The target is a ubiquitin-like domain-containing protein from Lymnaeoidea.

Target sequence: MMSGDAVRYCRIEFHCQINQRTISLHQADCGTLTRIMNLKKDLENVFGLPPDQQEWYIREIQLHNEQNLQYYGIKDNSGNRNPFKIFVKNR

Starting nanobody, numbered sequentially along the chain: QVQLVESGGGLVQAGGSLRLSCAASGSISNIKMRGWYRQAPGKQRELVAAISEHDMIIYADSVKGRFTLSRDNAKNTVYLQMNSLKPEDTAVYYCNVRLDRDYWGQGTQVTVSS

This is the structural model for those sequences.
Amino acid sequence: MMSGDAVRYCRIEFHCQINQRTISLHQADCGTLTRIMNLKKDLENVFGLPPDQQEWYIREIQLHNEQNLQYYGIKDNSGNRNPFKIFVKNR
Amino acid sequence: QVQLVESGGGLVQAGGSLRLSCAASGSISNIKMRGWYRQAPGKQRELVAAISEHDMIIYADSVKGRFTLSRDNAKNTVYLQMNSLKPEDTAVYYCNVRLDRDYWGQGTQVTVSS
Repeated sequence: MMSGDAVRYCRIEFHCQINQRTISLHQADCGTLTRIMNLKKDLENVFGLPPDQQEWYIREIQLHNEQNLQYYGIKDNSGNRNPFKIFVKNR
Repeated sequence: QVQLVESGGGLVQAGGSLRLSCAASGSISNIKMRGWYRQAPGKQRELVAAISEHDMIIYADSVKGRFTLSRDNAKNTVYLQMNSLKPEDTAVYYCNVRLDRDYWGQGTQVTVSS
């Protein structure tokens, strides 16, 4: 029935901010059903922040570690030129 | 002991395509990251594309939208599909597998002529 290729991906542009300034942009394809904690672990070296210091936001909504991107309505955007934007703040 | 077998490099005209393969064998449990880096003459080795143990795929800004990383877990192989190649993509491309340390392939030359 379902193969190992059933993982759905979304293209995310991460806007990393320090002191309310965007210091870097990173683009990744993220599994929509992957726990956000595991996504944060994968990006620890990219952001230079351990997962417990990464606060992720879409607009004004904070994304919580135990949820996945699909929970927040983020779907596969294959063929869409606009990646979803996630803001990463150090707290 | 980890062994990496790379293939797929070569000479191609600008706008063309190439597909790189990297098969991993040996003691390959607990792979944290695997993918491709490249190094052009006089430049430092840079990440091109990598996939994590949690299926995140990260691309360098310079290759976004043109390169696609994929994998075949049954064969322990990752592929890099390179489309819309530009002369600035000319480099030696290295397969990488991160376990307890980084393991590297011998490198394969990609040359894009104008």

All the structures and outcomes here are computed, and none has been measured in the lab.

What's the verdict on M33F? The binder's M33 sits in the CDR1 loop and makes no lasting contact with the target. The prediction is neutral, with binding about unchanged. The new phenylalanine only grazes the target's D42, which seems too little to matter. The starting design remains the parent, meaning the best design so far and the one the next change is made on.

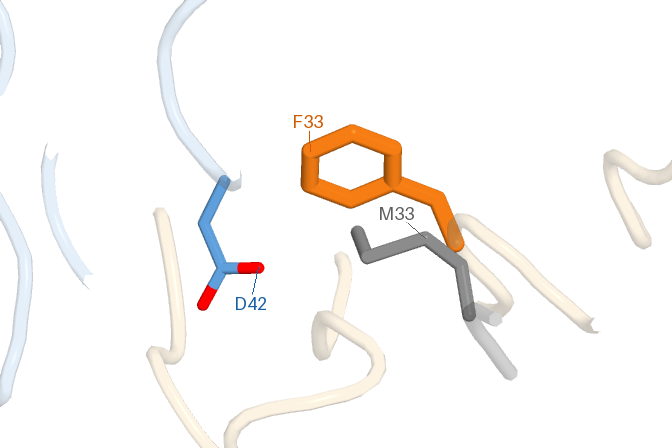
M33F, with the old side chain in gray, the new one in orange and the target's D42 in blue. These views use one predicted model apiece and draw its polar contacts as dashes; the text goes by what most predictions agree on, which may be fewer bonds.

True or false: does R34M strengthen binding? The binder's R34, also in CDR1, has no steady partner on the target. True: predicted binding improves, and R34M is carried forward. The methionine has no steady partner either, but contacts change elsewhere. The binder's I58 now rests against the target's H26 and V46, while binder D55 loses a backbone hydrogen bond to target Y9, and binder D61 comes near the like-charged target E13. The benefit is probably indirect, perhaps through how the neighbouring loops settle.

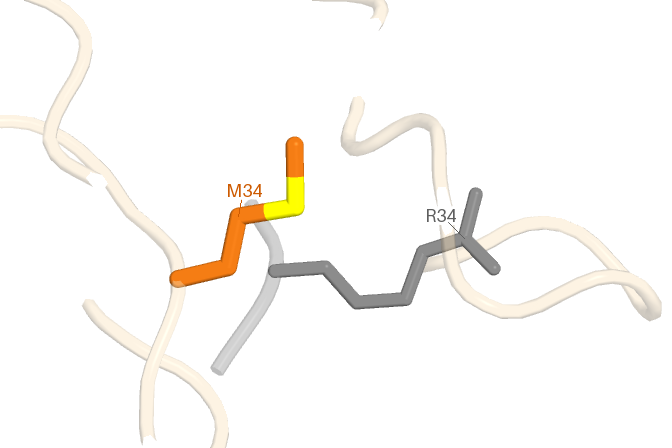
R34M, with no target residue near enough to draw.

Is the M56N variant an upgrade or a downgrade? In CDR2, the binder's M56 nestles among the target's A28, C30, L39, D42 and L43. It is a large predicted downgrade. The variant cannot be placed on the target with confidence, so there are no new contacts to read. Much of this patch is nonpolar, and a short, polar asparagine is probably a poor substitute for a long, greasy methionine.

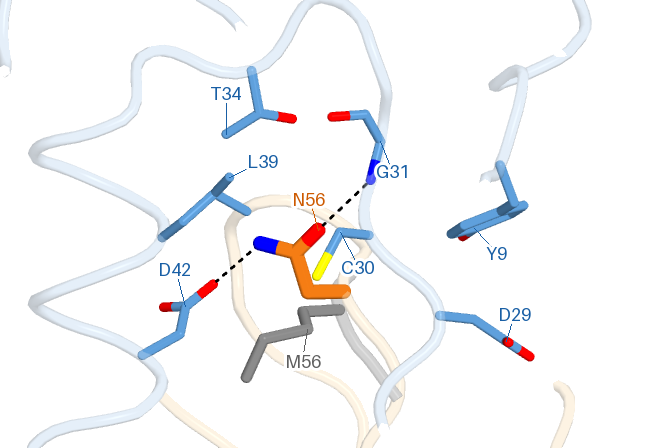
M56N among target residues including C30, L39 and D42.

How should we characterise the effect of R98V? The binder's R98, in CDR3, leans on the target's N45. The effect is unfavourable: computed binding suffers. Valine makes no steady contact, likely because it is too short to reach. The like-charge pairing of binder D61 and target E13 also disappears, but any relief is evidently not enough to compensate.

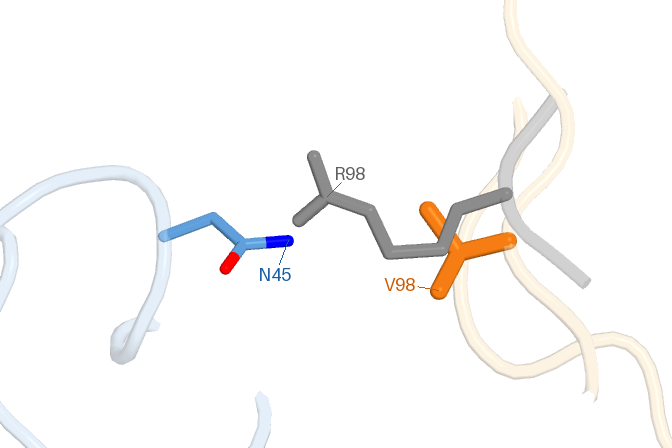
R98V beside the target's N45.

How does H54Y rate as a modification? The binder's H54, in CDR2, lies against the target's T34, N38 and D42 and hydrogen bonds to D42. It is predicted to be beneficial, so the parent now carries R34M and H54Y. The binder shifts on the target, and the tyrosine lies along the target's helix at N38, K41 and D42, with a backbone hydrogen bond to D42.

The backbones of binder E53 and M56 also bond to target D42, and M56 reaches target F14, while binder I58 lets go of target H26 and A28. The broad ring may suit the helix surface, though the gain could belong to the whole rearrangement.

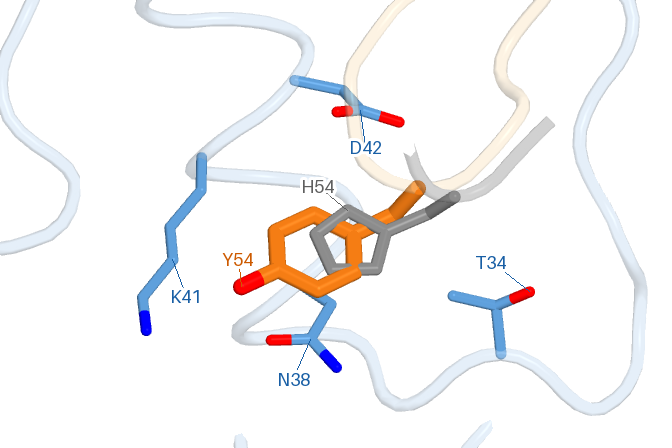
H54Y with the target's T34, N38, K41 and D42.

What does Y54N do to the strength of the complex? It replaces the binder's tyrosine that covers the target's N38, K41 and D42. The modelled complex weakens. Asparagine touches target T34 and D42 and hydrogen bonds to D42, but the binder shifts again. Its E53 and M56 lose their backbone bonds to D42, and M56 leaves target F14. New contacts with the target's Y9, Q27 and L43 do not make up the difference, which suggests that a small polar group cannot stand in for a ring here.

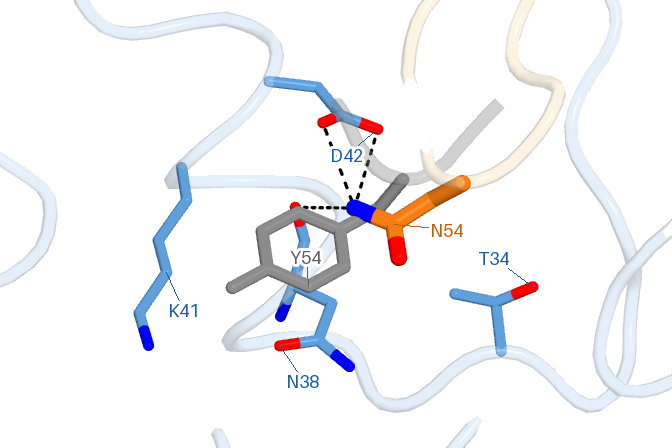
Y54N with the target's T34, N38, K41 and D42.

What's the verdict on R98K? In the current parent, the binder's R98 hydrogen bonds to the backbone of the target's N45. The verdict is neutral, with predicted binding much the same, and the parent keeps its arginine. Lysine only brushes N45. Either that hydrogen bond is worth little, or another long, positive side chain offers enough to replace it.

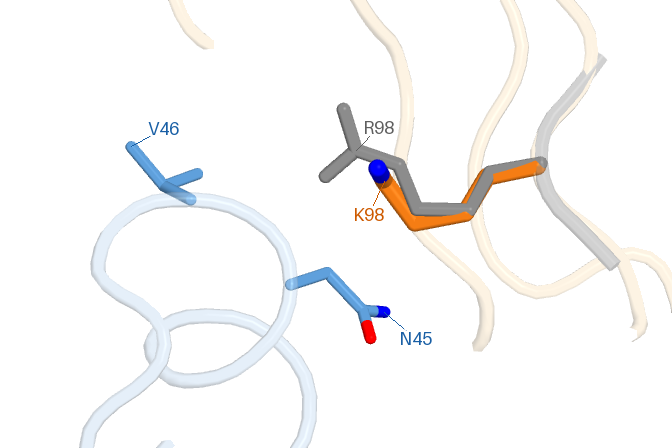
R98K near the target's N45 and V46.

True or false: do Y54S and I57G together strengthen binding? Both are in CDR2, where the binder's Y54 lies on target N38, K41 and D42, and its I57 pairs backbone to backbone with target D29. False: predicted binding gets far weaker. No reliable arrangement of the complex emerges. Serine removes the ring, and glycine may loosen a stretch of backbone that needs to line up with the target, but this trial cannot divide the blame between them.

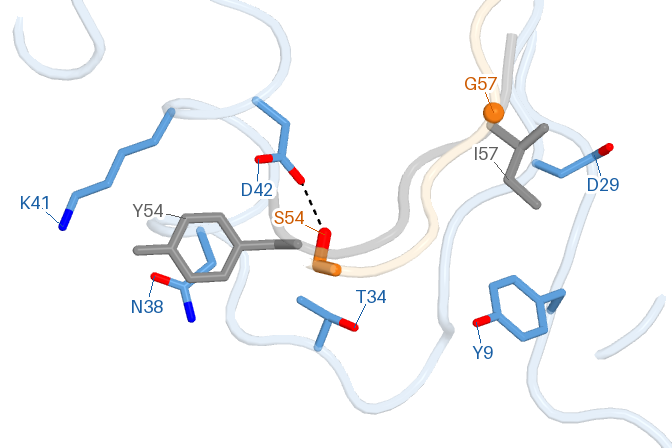
Y54S and I57G with the target's Y9, D29, T34, N38, K41 and D42.

Is Y54T an upgrade or a downgrade? This time only the binder's tyrosine, resting on target N38, K41 and D42, is replaced. The prediction is a steep downgrade, again without a trustworthy placement of the binder. Threonine keeps a hydroxyl group, but it is short and branches close to the backbone, so it probably cannot cover the helix as a flat ring does.

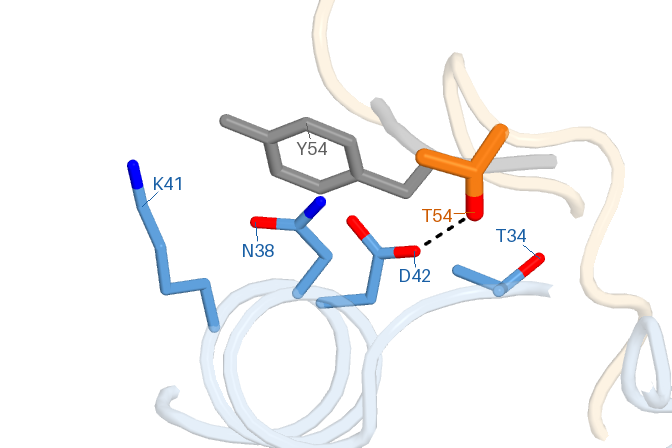
Y54T with the target's T34, N38, K41 and D42.

How should we characterise the charge reversal E53K? The binder's E53, in CDR2, makes a backbone hydrogen bond to the target's D42. It is unfavourable, and binding is expected to suffer. A lysine might look like a natural partner for an aspartate, yet it hardly meets D42. Binder M56 also loses its contact with target F14 and its backbone bond to D42, and binder K64 loses a hydrogen bond to target Q27. The change seems to unsettle the loop without earning a salt bridge.

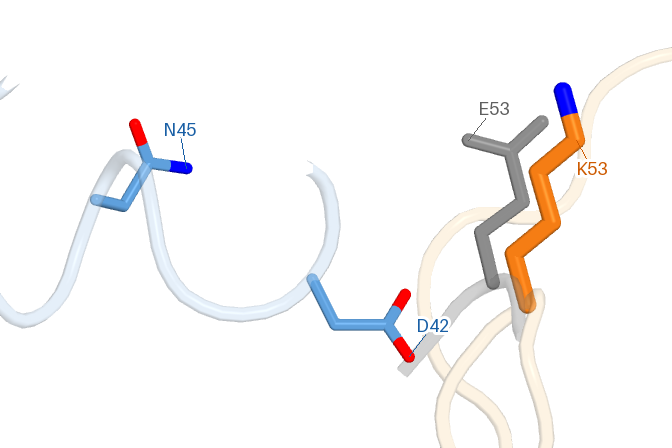
E53K near the target's D42 and N45.

How does K32P rate? The binder's K32, in CDR1, makes only glancing contact with the target's N45. The change is most likely harmful, going by the prediction. Proline has no steady contact with the target, and so small a loss hardly explains the result. Its rigid ring and lack of a backbone NH may distort the loop.

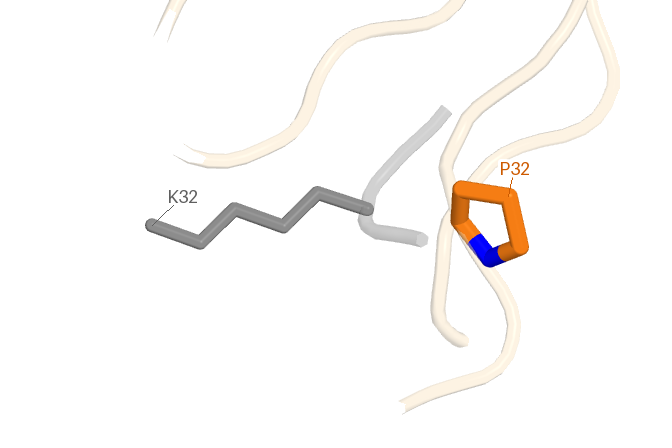
K32P, with the old binder laid onto the new pose and no target residue near enough to draw.

What does I57L do to the strength of the complex? The binder's I57 holds the target's D29 through a hydrogen bond between their backbones. The change weakens the predicted complex. Leucine keeps that bond and adds contact with target Y9, but binder E53 and M56 lose their backbone bonds to target D42, and M56 parts from target F14. Isoleucine branches nearer the backbone and tends to favour an extended chain, which may help hold CDR2 in shape.

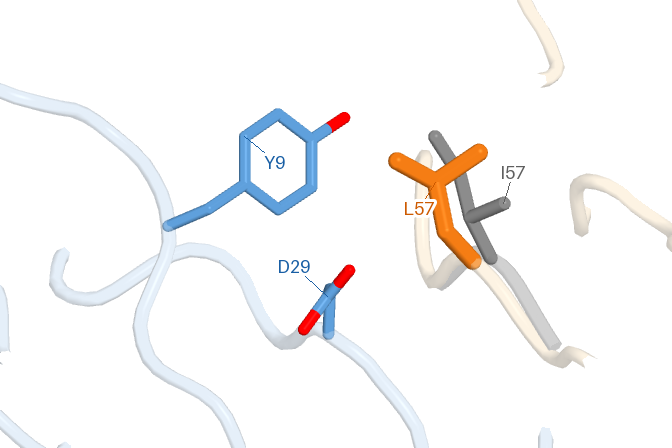
I57L with the target's Y9 and D29.

What's the verdict on Y54H combined with M56L? The binder's Y54 lies on target N38, K41 and D42, while its M56 touches target F14, A28, C30, L39, D42 and L43. Both make backbone bonds to D42. The verdict is favourable: computed binding improves. Position 54 returns to its original histidine, so the new parent differs from the start by R34M and M56L.

The binder shifts, with H54 touching target N38 and D42, hydrogen bonding to D42 and making a backbone bond to target T34. L56 settles against target L39, D42 and L43. Between them, binder D55 gains contact with target V7 and Y9 and pairs with the backbone of target G31. Binder E53 and K64 give up their hydrogen bonds to target D42 and Q27, respectively. A compact, nonpolar leucine may let the loop seat more snugly, but the two changes are made together and share the credit here.

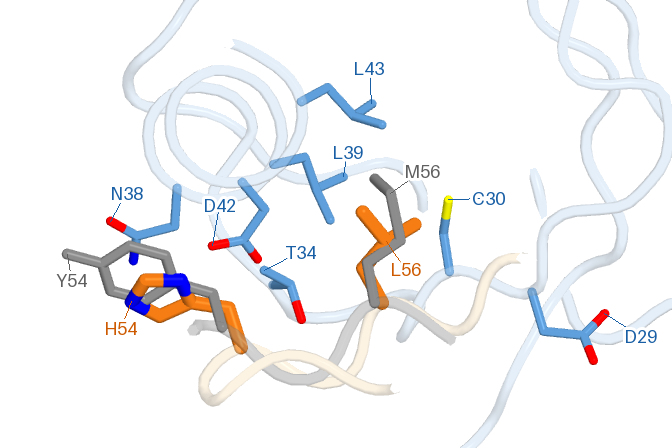
Y54H and M56L among target residues including T34, N38, L39, D42 and L43.

True or false: does D55N strengthen binding? The binder's D55, in CDR2, now sits against target V7 and Y9 and shares a backbone hydrogen bond with target G31. False: predicted binding is essentially unchanged, and the aspartate stays. Asparagine is nearly the same shape and keeps all of those contacts, so the negative charge appears to matter little.

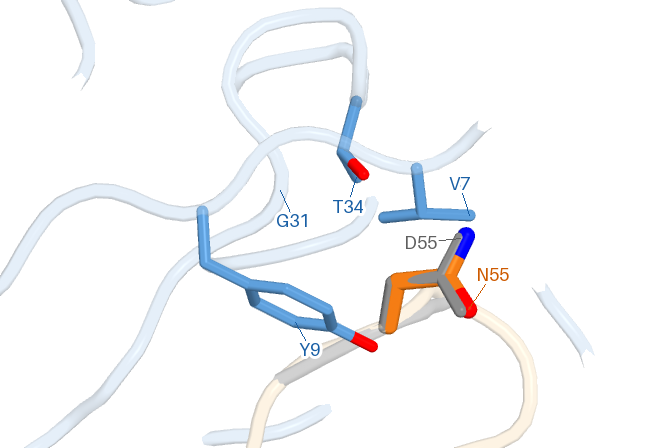
D55N with the target's V7, Y9, G31 and T34.

Is Y59K an upgrade or a downgrade? The binder's Y59, at the end of CDR2, rests on the target's Q27 and pairs with its backbone. It is a major downgrade in modelled binding. Lysine keeps both interactions, and the visible loss is a backbone hydrogen bond from binder G65 to Q27. The contacts do not readily explain so large a drop. Perhaps the aromatic ring supports the nearby framework in a way that a flexible, charged chain cannot.

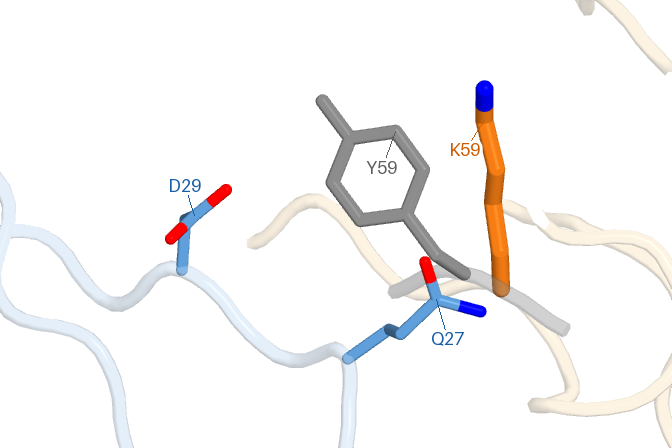
Y59K with the target's Q27 and D29.

How should we characterise N30D? The binder's N30 is in CDR1, without a stable contact on the target. The change is neutral, leaving expected binding about unaltered, and it is not kept. The aspartate also stays clear of the target, so its added charge probably has little to act on.

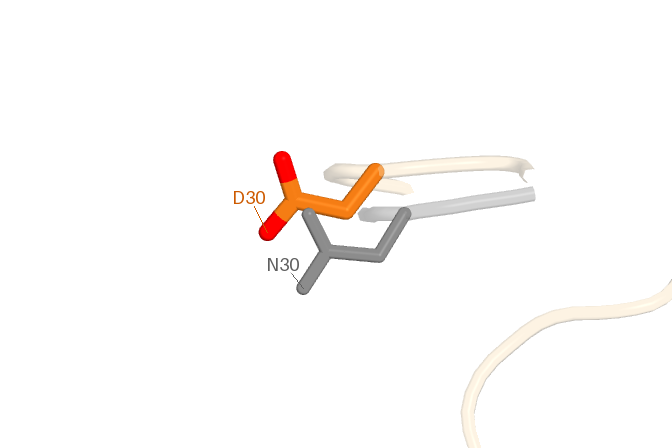
N30D, with no target residue near enough to draw.

How does M33F rate on the current parent? As in the starting design, the binder's M33 has no lasting contact with the target. The prediction is beneficial, and M33F joins R34M and M56L. The phenylalanine now presses against the target's D42, which it only grazed in the first trial. The changes kept in between have plausibly positioned the ring where its broad face is useful.

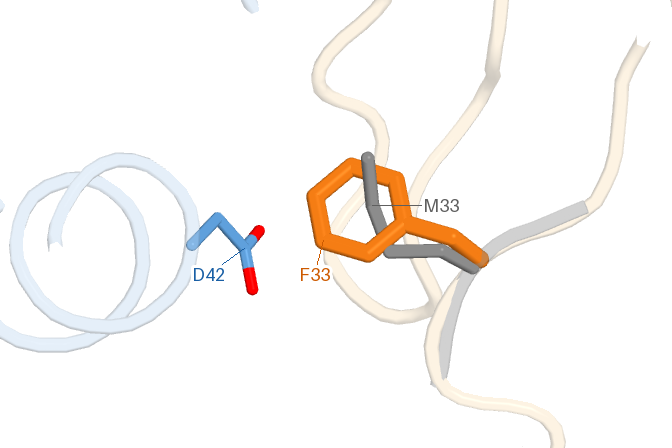
M33F beside the target's D42.

What does D55G do to the strength of the complex? The binder's D55 touches target V7 and Y9 and bonds to the backbone of target G31. The change greatly weakens the computed complex. Glycine merely skims target Y9 and D29, and the bond to G31 is gone. Since asparagine is tolerated here, the likely problem is the missing side chain and the extra backbone freedom, more than the lost charge.

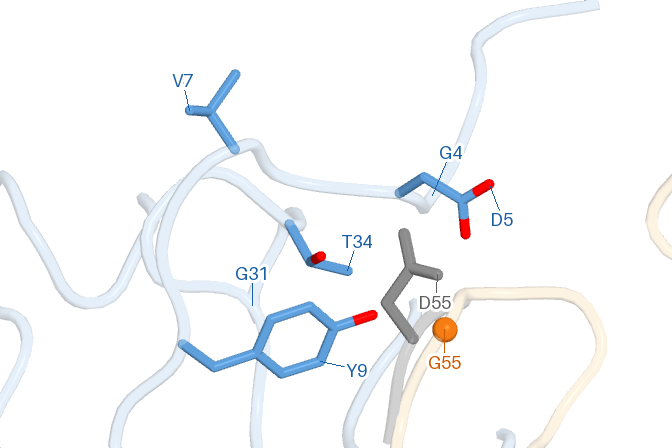
D55G among target residues including V7, Y9 and G31.

What's the verdict on R98V in this setting? In the current parent, the binder's R98 only just reaches the target's N45. The verdict is neutral: predicted binding is about the same, and the parent stands. Valine again makes no steady contact. The same change was costly when arginine leaned on N45, so the difference may be that there is now little to lose.

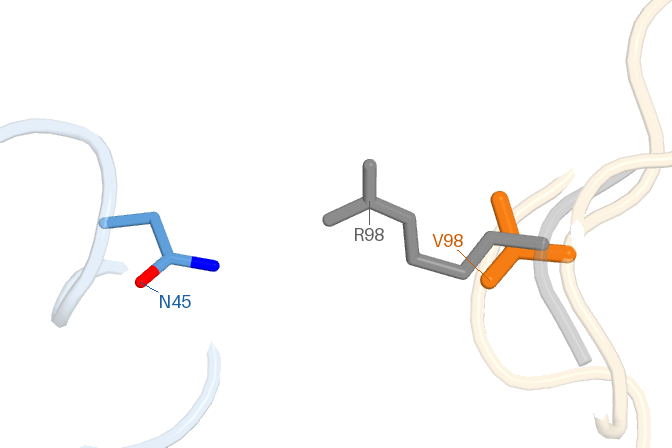
R98V near the target's N45.

The best design overall carries M33F, R34M and M56L. It is predicted to bind far better than the start, and its interface is modelled with confidence.

Final sequence: QVQLVESGGGLVQAGGSLRLSCAASGSISNIKFMGWYRQAPGKQRELVAAISEHDLIIYADSVKGRFTLSRDNAKNTVYLQMNSLKPEDTAVYYCNVRLDRDYWGQGTQVTVSS

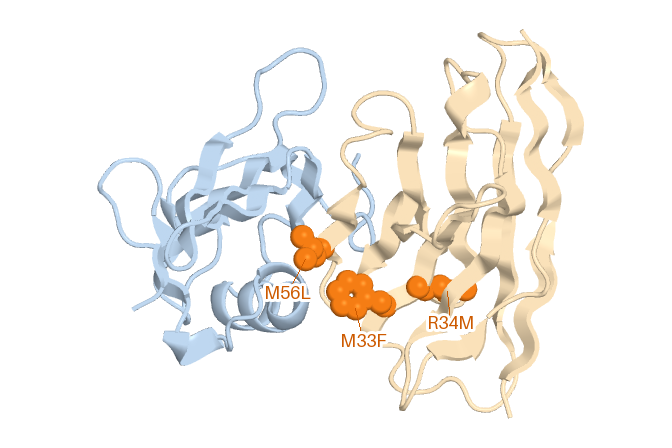
The whole final complex, with the target in pale blue, the binder in pale orange and the side chains that differ from the start as orange spheres.

The predictions favour a binder that grips this target mainly through CDR2. At binder position 56 they prefer a nonpolar side chain against the target's L39 and L43, with leucine in the best design. At 54 they prefer a ring along the target's N38 and D42: tyrosine does better alongside M56, while histidine serves alongside L56. The target's D42 is a hub, taking hydrogen bonds from binder S52 and H54 and contact from F33 in CDR1. That phenylalanine helps once R34M and M56L are present, and methionine at 34 appears to help indirectly.

Backbone pairing matters too, with binder positions 55, 57 and 59 meeting the target's G31, D29 and Q27. The favoured side chains there are aspartate or asparagine at 55, isoleucine at 57 and tyrosine at 59. Binder I58 adds nonpolar contact with target L25, and the framework extends the interface: binder D61 and G65 hydrogen bond to target H26 and Q27, respectively, and binder K64 forms a salt bridge with target E13.

The predictions leave some freedom at binder position 30, and at 98 when it is barely engaged. They argue against small polar residues at 54 or 56, glycine in the paired stretch of CDR2, lysine at 53 or 59, and proline at 32.